Biochemist: The target is an ABC-type transport auxiliary lipoprotein component domain-containing protein: MIGRSAMLRGVAVIGLATGLSACSMLGGSTPLETFDFSPPAASARAAAGRQLQVLVPDPIADKALDGDRIVVRSADNEIANYAGAQWADRLPRLIQSRLVATLDASGRVRAAMRPGLGVASDRQALLEIRSFEYRSAEKVVVAALALKVMDDRSGRILAAADLRGTEPVGADTAVAVTAAFDRLLARLLAEAVPTITR

The starting design is a 78-residue minibinder: GLYYPDPRSPPTPEAQARLRRALEALFREIARRGEAAAAELRRLRDFYRRAQAEGGADQAFVLRHVYRQAVDLYLRQQ

Predicted complex (target, then binder):
């Protein structure tokens, strides 16, 4: 219910343009089912031998993916938002948080973090979200992330990966769709760790 | 308003020049707003400098990420 940035939740604030006291009548707000991603499993790997500090900046995405709606593709050129459901934050922010958590849980970095007040790092993990959509005709979720790993001292790209996959969806419900995204994302981010840390 | 480069389009010389001008203007505005962001602004200026000096096939990709980080810093300055 905290609405300090309520006007920044995209369209949800627009109906409240000038007086918040008047906004409750314009169709009202309908609660959306809100979904996040699960924390990563703790790694059983022994070594915390790496001294790397890794920054994970906010990923870049197309406008359709740079928000809190769950994108559905029903045909090649037809996209929509999944009715009645949303992500808990902008999708890029959630993916950023999951990659930080995955790196931390891997035991292969000293620290992973978001950019902040001049935080020193050895590497940056630069992500672009190419696809992150439910394909309702095929009953699969699809994700594609472009990763480039930059040496923060030199500016050189040390490594790159295309992280892509699909995950079947057992039912056309928000719970089943987001659970499939959660499994797919966890798998792709786990695959990112060796590229980021090698 | 803030300039929003389209990450799907290949960069043209004109689009890259616009991105660099927008970024340099944004750095000046962040600096003008006060010293609270000074350490992160120095990091971003260094990141920008390294991205320009390194060049190569990935420069457009990296510069979009410099710009994205600068926008995020600018928006956090409240």
């Amino acid at each position: 219910m905290i609405g300090r940035s309520a006007m920044l939740r995209g369209v949800a604030v627009i109906g409240l343009a000038t007086g918040l006291s008047a906004c409750s009548m314009l169709g009202g707000s309908t609660p959306l089912e809100t979904f996040d991603f699960s924390p990563p499993a703790a790694s059983a790997r022994a070594a915390a031998g790496r001294q790397l500090q890794v920054l994970v900046p906010d990923p870049i995405a197309d406008k359709a993916l740079d928000g809190d709606r769950i994108v559905v593709r029903s045909a090649d050129n037809e996209i929509a938002n999944y009715a009645g459901a949303q992500w808990a934050d902008r999708l890029p922010r959630l993916i950023q948080s999951r990659l930080v958590a995955t790196l931390d849980a891997s035991g292969r970095v000293r620290a992973a973090m978001r950019p902040g007040l001049g935080v020193a790092s050895d590497r940056q993990a630069l992500l672009e979200i190419r696809s992150f959509e439910y394909r309702s005709a095929e009953k699969v979720v699809v994700a594609a992330l472009a990763l480039k790993v930059m040496d923060d001292r030199s500016g050189r790209i040390l490594a790159a990966a295309d992280l892509r996959g699909t995950e079947p969806v057992g039912a056309d419900t928000a719970v089943a769709v987001t659970a499939a995204f959660d499994r797919l994302l966890a798998r792709l981010l786990a695959e990112a760790v060796p590229t980021i840390t090698r | 308003g803030l300039y929003y480069p389209d990450p799907r389009s290949p960069p043209t010389p004109e689009a890259q020049a616009r991105l660099r001008r927008a970024l340099e203007a944004l750095f000046r505005e962040i600096a003008r707003r006060g010293e609270a962001a000074a350490a992160e602004l120095r990091r971003l200026r260094d990141f920008y400098r390294r991205a320009q000096a390194e060049g190569g096939a990935d420069q457009a990709f990296v510069l979009r990420h410099v710009y994205r980080q600068a926008v995020d810093l600018y928006l956090r300055q409240q």

What does the site look like?

Structural biologist: The target offers hydrophobic side chains, including Ile60, Leu126, Met150 and Ile157, among charged ones such as Asp58, Glu128 and Lys148, plus a loop around Gly116. The binder meets them with helices 2 and 3 and its N-terminal loop. All structures and binding outcomes here are computed estimates, not measurements.

Biochemist: What happens in the first round, with Y3P and Q16I?

Structural biologist: Neither the binder's Tyr3, in that loop, nor its Gln16, in helix 1, touches the target consistently. Computed binding is essentially unchanged, so the starting design remains the baseline. The replacements also lack steady contacts, which probably explains it.

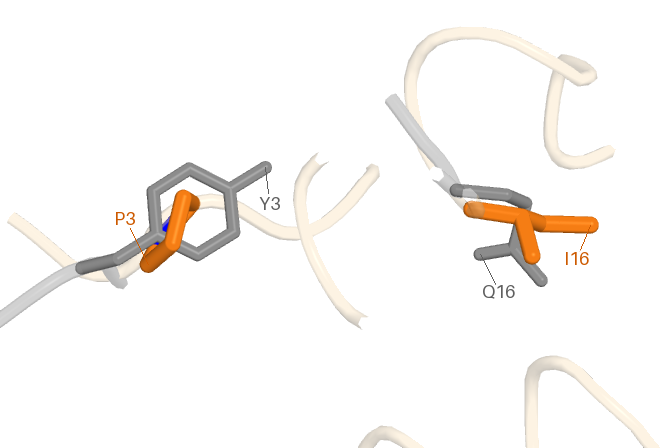
Y3P and Q16I, with old side chains gray and new ones orange; target residues, blue in other close-ups, are too distant to appear. Only one of the repeated predictions is pictured each time, with dashes for its possible hydrogen bonds; the discussion ignores those that don't recur across predictions.

Biochemist: And F47S with E54L?

Structural biologist: Phe47 in helix 2 rests on the target's Gln124 and Met150, and Glu54, in the following loop, on its Gly155 and Arg156. The pair outperforms in silico and becomes the baseline. Both new residues only graze the target, so their contacts don't explain the gain, and neither mutation can be credited alone.

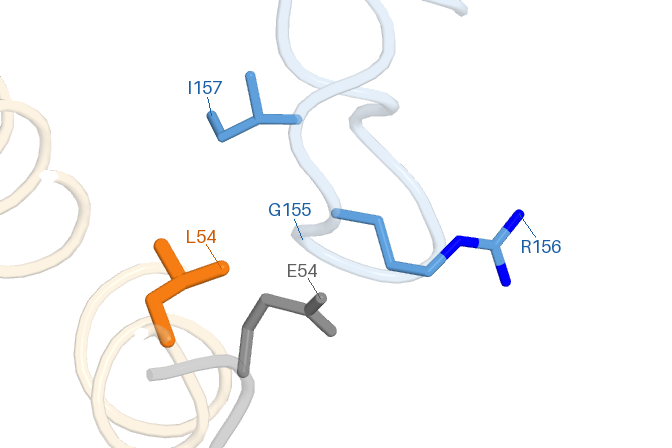
E54L beside target Gly155, Arg156 and Ile157.

Biochemist: On that baseline, what about R8D and H65Q?

Structural biologist: The binder's loop residue Arg8 forms a salt bridge with target Asp62. His65, in helix 3, lies against target Ile60, Leu126 and Glu128 and hydrogen-bonds to the Leu127 backbone. The predicted effect is negative. Asp8 brings like charge near Asp62 and Glu128, while Gln65 loses the Glu128 contact; either could contribute.

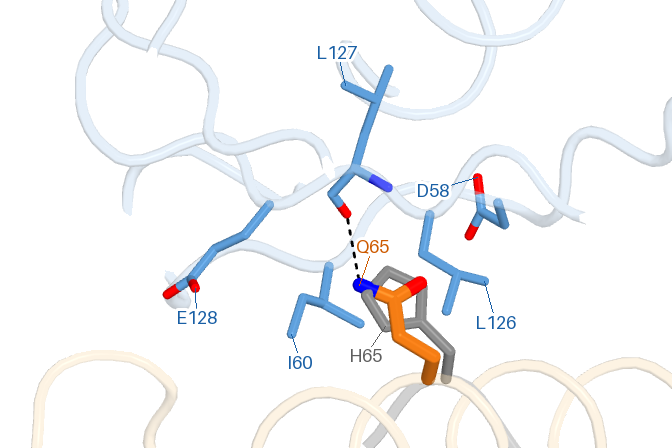
H65Q among target Ile60, Leu126, Leu127 and Glu128.

Biochemist: How do E40F and A57V fare?

Structural biologist: Glu40, in helix 2, touches target Gly116 and hydrogen-bonds to the Gly118 backbone; Ala57, in helix 3, brushes target Lys148. Computed binding goes down sharply. Phe40 leans on target Leu117, and Val57 still hardly reaches Lys148. The lost hydrogen bond is a plausible cause, though the mutations aren't separated.

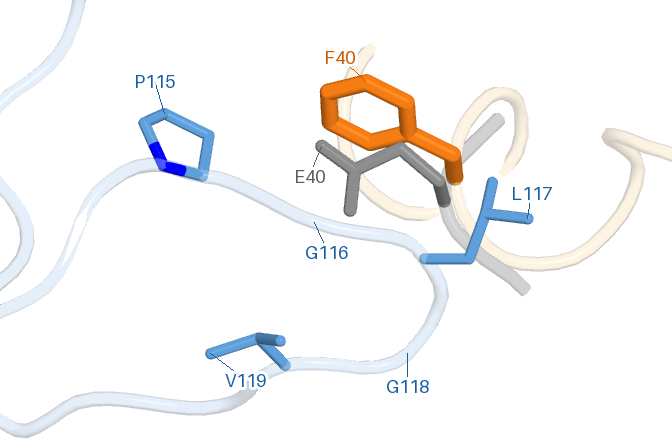
E40F at the target loop from Pro115 to Val119.

Biochemist: What does H65Q do by itself?

Structural biologist: It replaces the same histidine over target Ile60, Leu126 and Glu128, and the variant underperforms by a wide margin in silico. Glutamine keeps the bond to target Leu127 but not the Glu128 contact, suggesting that the ring's fit matters. The drop is larger than with R8D included, which the contacts don't explain.

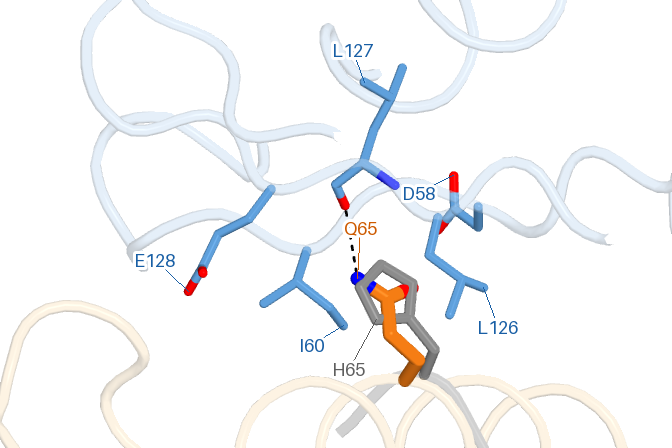
H65Q alone, with target Ile60, Leu126, Leu127 and Glu128.

Biochemist: The next round is D72N. Where does that sit?

Structural biologist: Asp72 is in helix 3, close to the target's similarly charged Asp58. Computed binding goes up, and this mutation joins the baseline. Asn72 hydrogen-bonds to that aspartate, so a neutral amide of nearly the same size seems to turn repulsion into attraction.

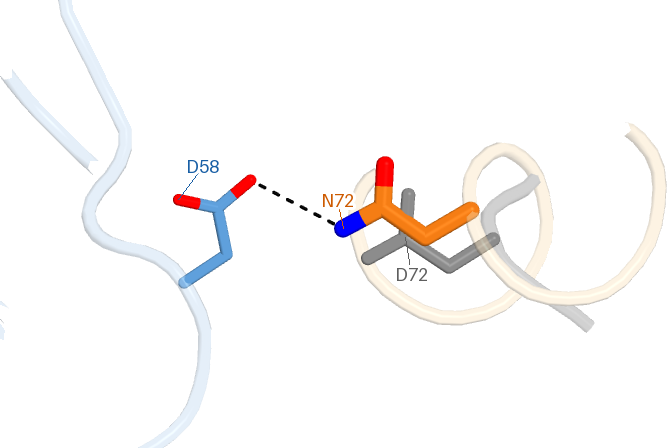
D72N opposite target Asp58.

Biochemist: And R68T?

Structural biologist: Arg68, in helix 3, stretches across target Asp58 and Ile60 and forms a salt bridge with Asp66, despite the target's nearby Arg90. The predicted effect is negative. Thr68 scarcely reaches Asp58 and Ile60, and binder Tyr4 loses contacts too. Length and positive charge probably both help here.

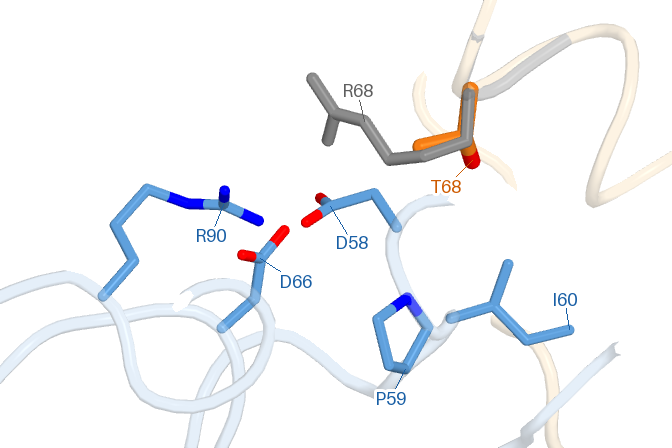
R68T near target Asp58, Ile60, Asp66 and Arg90.

Biochemist: What about F61I together with V62L?

Structural biologist: In helix 3, Phe61 covers target Leu126, Glu128 and Lys148, while Val62 meets target Met150. Computed binding falls steeply. No reliable bound arrangement emerges, so I can't describe new contacts. The reshaped side chains may fit the target's strands poorly despite staying hydrophobic.

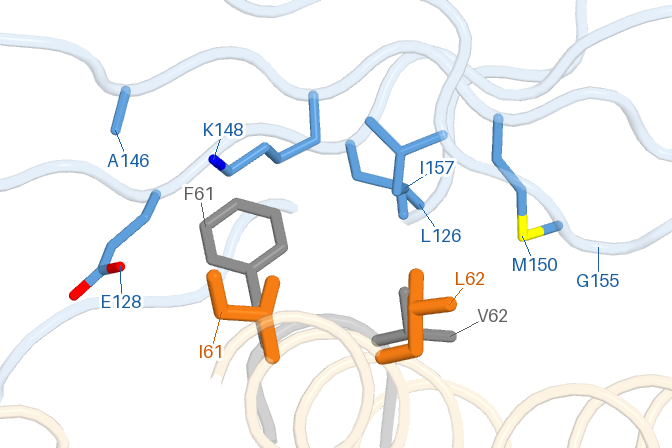
F61I and V62L with target Leu126, Glu128, Lys148 and Met150.

Biochemist: What follows from R68E?

Structural biologist: This reverses the charge of the arginine paired with target Asp66. It underperforms in silico. Glu68 only skims target Ile60 and Arg90, with no salt bridge to the latter. As with threonine, giving up arginine's packing and ion pair is the likely cost.

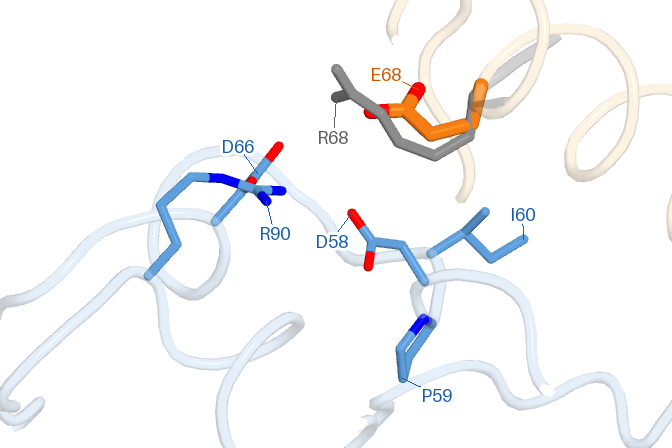
R68E near target Asp58, Ile60, Asp66 and Arg90.

Biochemist: And R68K combined with Q69Y?

Structural biologist: Arg68 has that Asp66 bridge, and its helix neighbor Gln69 sits against target Pro57 and Pro115. The predicted effect is strongly negative. Lys68 bridges to both target Asp58 and Asp66, but Tyr69 loses Pro57, and binder Glu40 loses its backbone hydrogen bonds. I suspect the bulky tyrosine, though nothing isolates it.

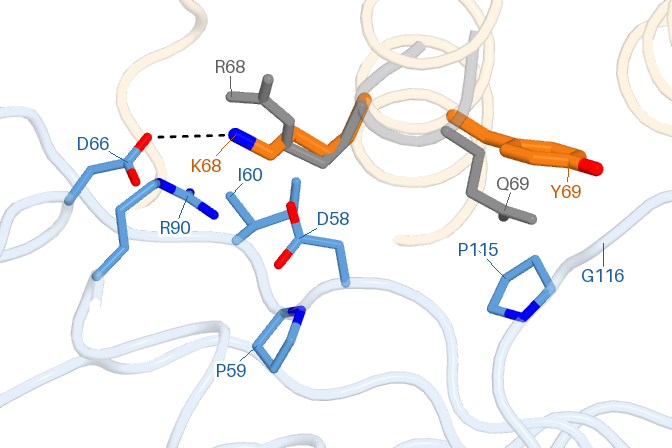
R68K and Q69Y with target Asp58, Asp66, Pro115 and Gly116.

Biochemist: How about R43T and D58Y?

Structural biologist: Arg43, in helix 2, lightly touches target Leu55, Pro115, Val119 and Gln124. The binder's own Asp58, in helix 3, forms a salt bridge with target Lys148 and contacts Ile157. This pair greatly underperforms in silico, with no dependable placement on the target. Tyrosine cannot supply that bridge, which may matter, but either mutation could be responsible.

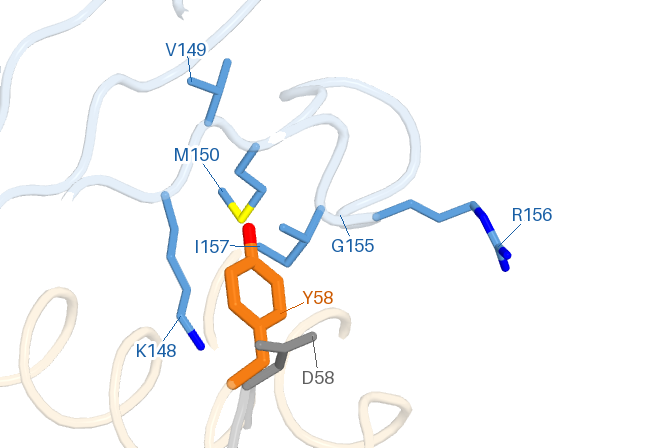
D58Y, overlaid on the baseline pose, near target Lys148, Met150 and Ile157.

Biochemist: What does L54M do?

Structural biologist: The binder's loop residue Leu54 only brushes target Gly155, Arg156 and Ile157. Computed binding goes down. Met54 settles against target Met150 and Ile157, but binder Arg50 loses its salt bridge to target Asp152. The added packing may come at the expense of neighboring interactions.

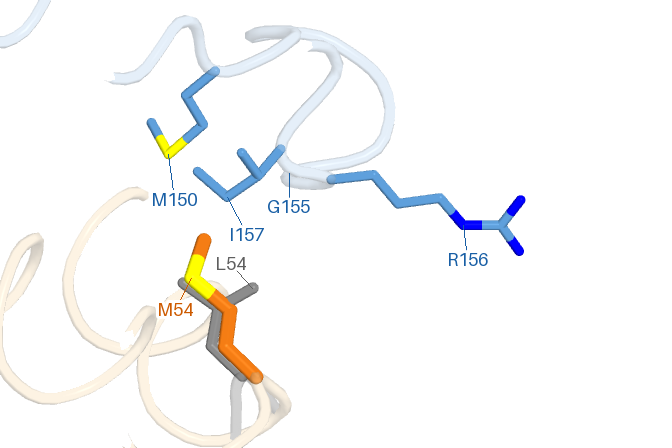
L54M beside target Met150, Gly155, Arg156 and Ile157.

Biochemist: And F61A?

Structural biologist: That removes the ring lying across target Leu126, Glu128 and Lys148. There is a large drop in computed binding. Ala61 reaches only Lys148, and binder His65 loses its backbone hydrogen bond. A methyl group is probably too small to cover this surface.

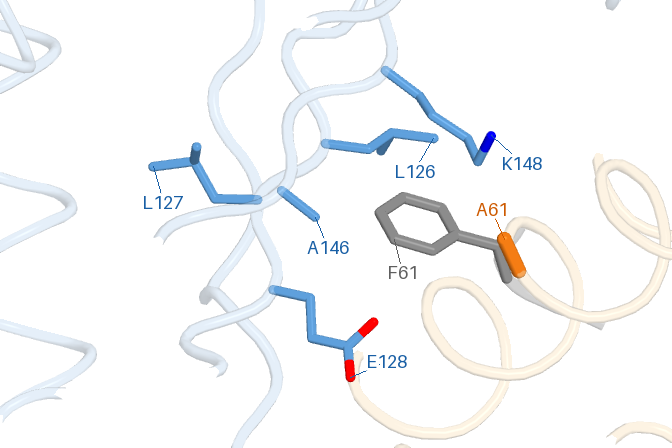
F61A facing target Leu126, Glu128 and Lys148.

Biochemist: What about F61W?

Structural biologist: Again the starting point is phenylalanine on target Leu126, Glu128 and Lys148. The predicted effect is neutral, so the baseline stays. Trp61 keeps those partners, adds target Ala146 and Leu147, and hydrogen-bonds to the Leu126 backbone. Either aromatic ring seems adequate, and contacts lost elsewhere may offset the additions.

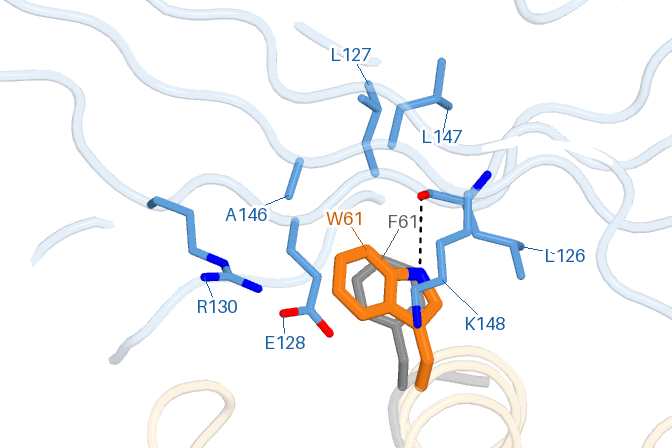
F61W facing target Leu126, Glu128, Ala146, Leu147 and Lys148.

Biochemist: How does the round with E40S and R76K go?

Structural biologist: In this baseline, binder Glu40 hydrogen-bonds to the backbones of target Gly116 and Gly118, while binder Arg76 just grazes Gly116. The variant underperforms in silico. Neither replacement holds a steady contact. Serine is probably too short to reach the loop, although R76K may contribute.

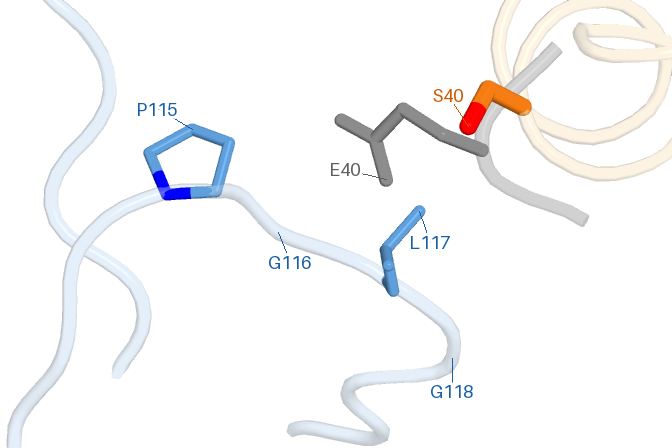
E40S at the target loop from Pro115 to Gly118.

Biochemist: And R43A with R76P?

Structural biologist: Both arginines touch lightly, Arg43 around target Val119 and Gln124, and Arg76 at target Gly116. Computed binding goes down a long way. Neither new residue engages the target steadily, and binder Tyr4 and Glu40 lose contacts. Losing such light arginine contacts hardly explains it; proline might distort the binder's backbone, but its effect isn't isolated.

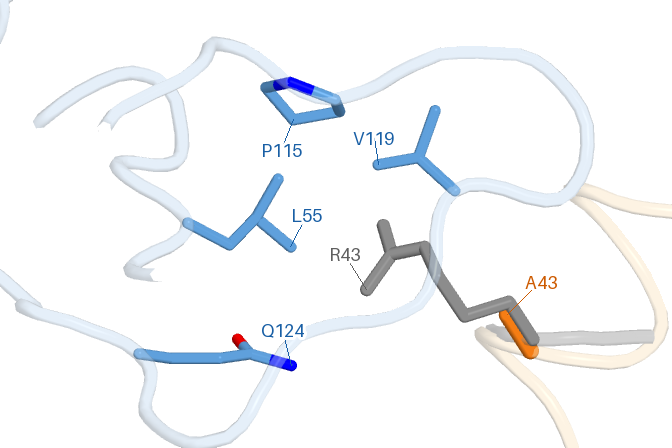
R43A near target Leu55, Pro115, Val119 and Gln124.

Biochemist: What happens with D58L?

Structural biologist: Binder Asp58 pairs with target Lys148 and rests on Ile157. The predicted effect is heavily negative. Leu58 touches both but cannot form the salt bridge, and binder Glu40 loses its bond to target Gly118. Together with the tyrosine variant, this suggests that the negative charge matters.

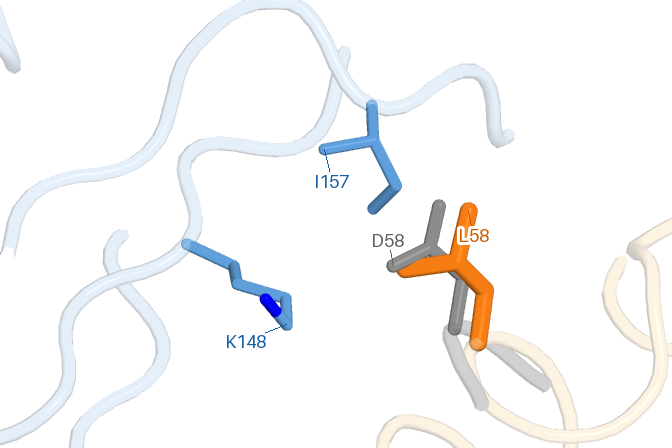
D58L beside target Lys148 and Ile157.

Biochemist: Which design comes out best overall?

Structural biologist: The one carrying F47S, E54L and D72N. It far outperforms the start in silico, with a confidently predicted interface. Its sequence is: GLYYPDPRSPPTPEAQARLRRALEALFREIARRGEAAAAELRRLRDSYRRAQALGGADQAFVLRHVYRQAVNLYLRQQ

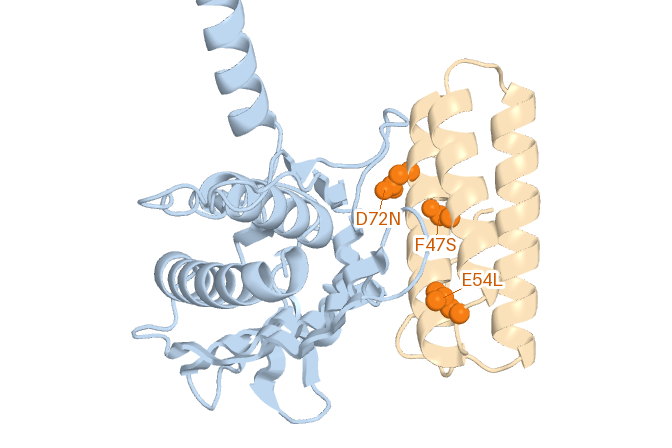
The final complex, with the target pale blue, the binder pale orange, and the F47S, E54L and D72N side chains as orange spheres.

Biochemist: So what does this target want from a binder?

Structural biologist: The predictions favor an interface carried by helix 3: aspartate at binder position 58 for target Lys148, an aromatic ring at 61 over target Leu126, histidine at 65, arginine at 68 reaching target Asp66, and neutral asparagine at 72 facing target Asp58. On helix 2, they favor Glu40 against the backbone of the target's glycine-rich loop. Binder Ser47 and Leu54 are supported as a pair, and keeping Arg43, Val62, Gln69 and Arg76 looks prudent, though that evidence comes from double mutations.

They disfavor acids at binder positions 68 and 72, a tiny side chain at 61, glutamine at 65, methionine at 54, and trading the salt bridge at 58 for hydrophobic contact.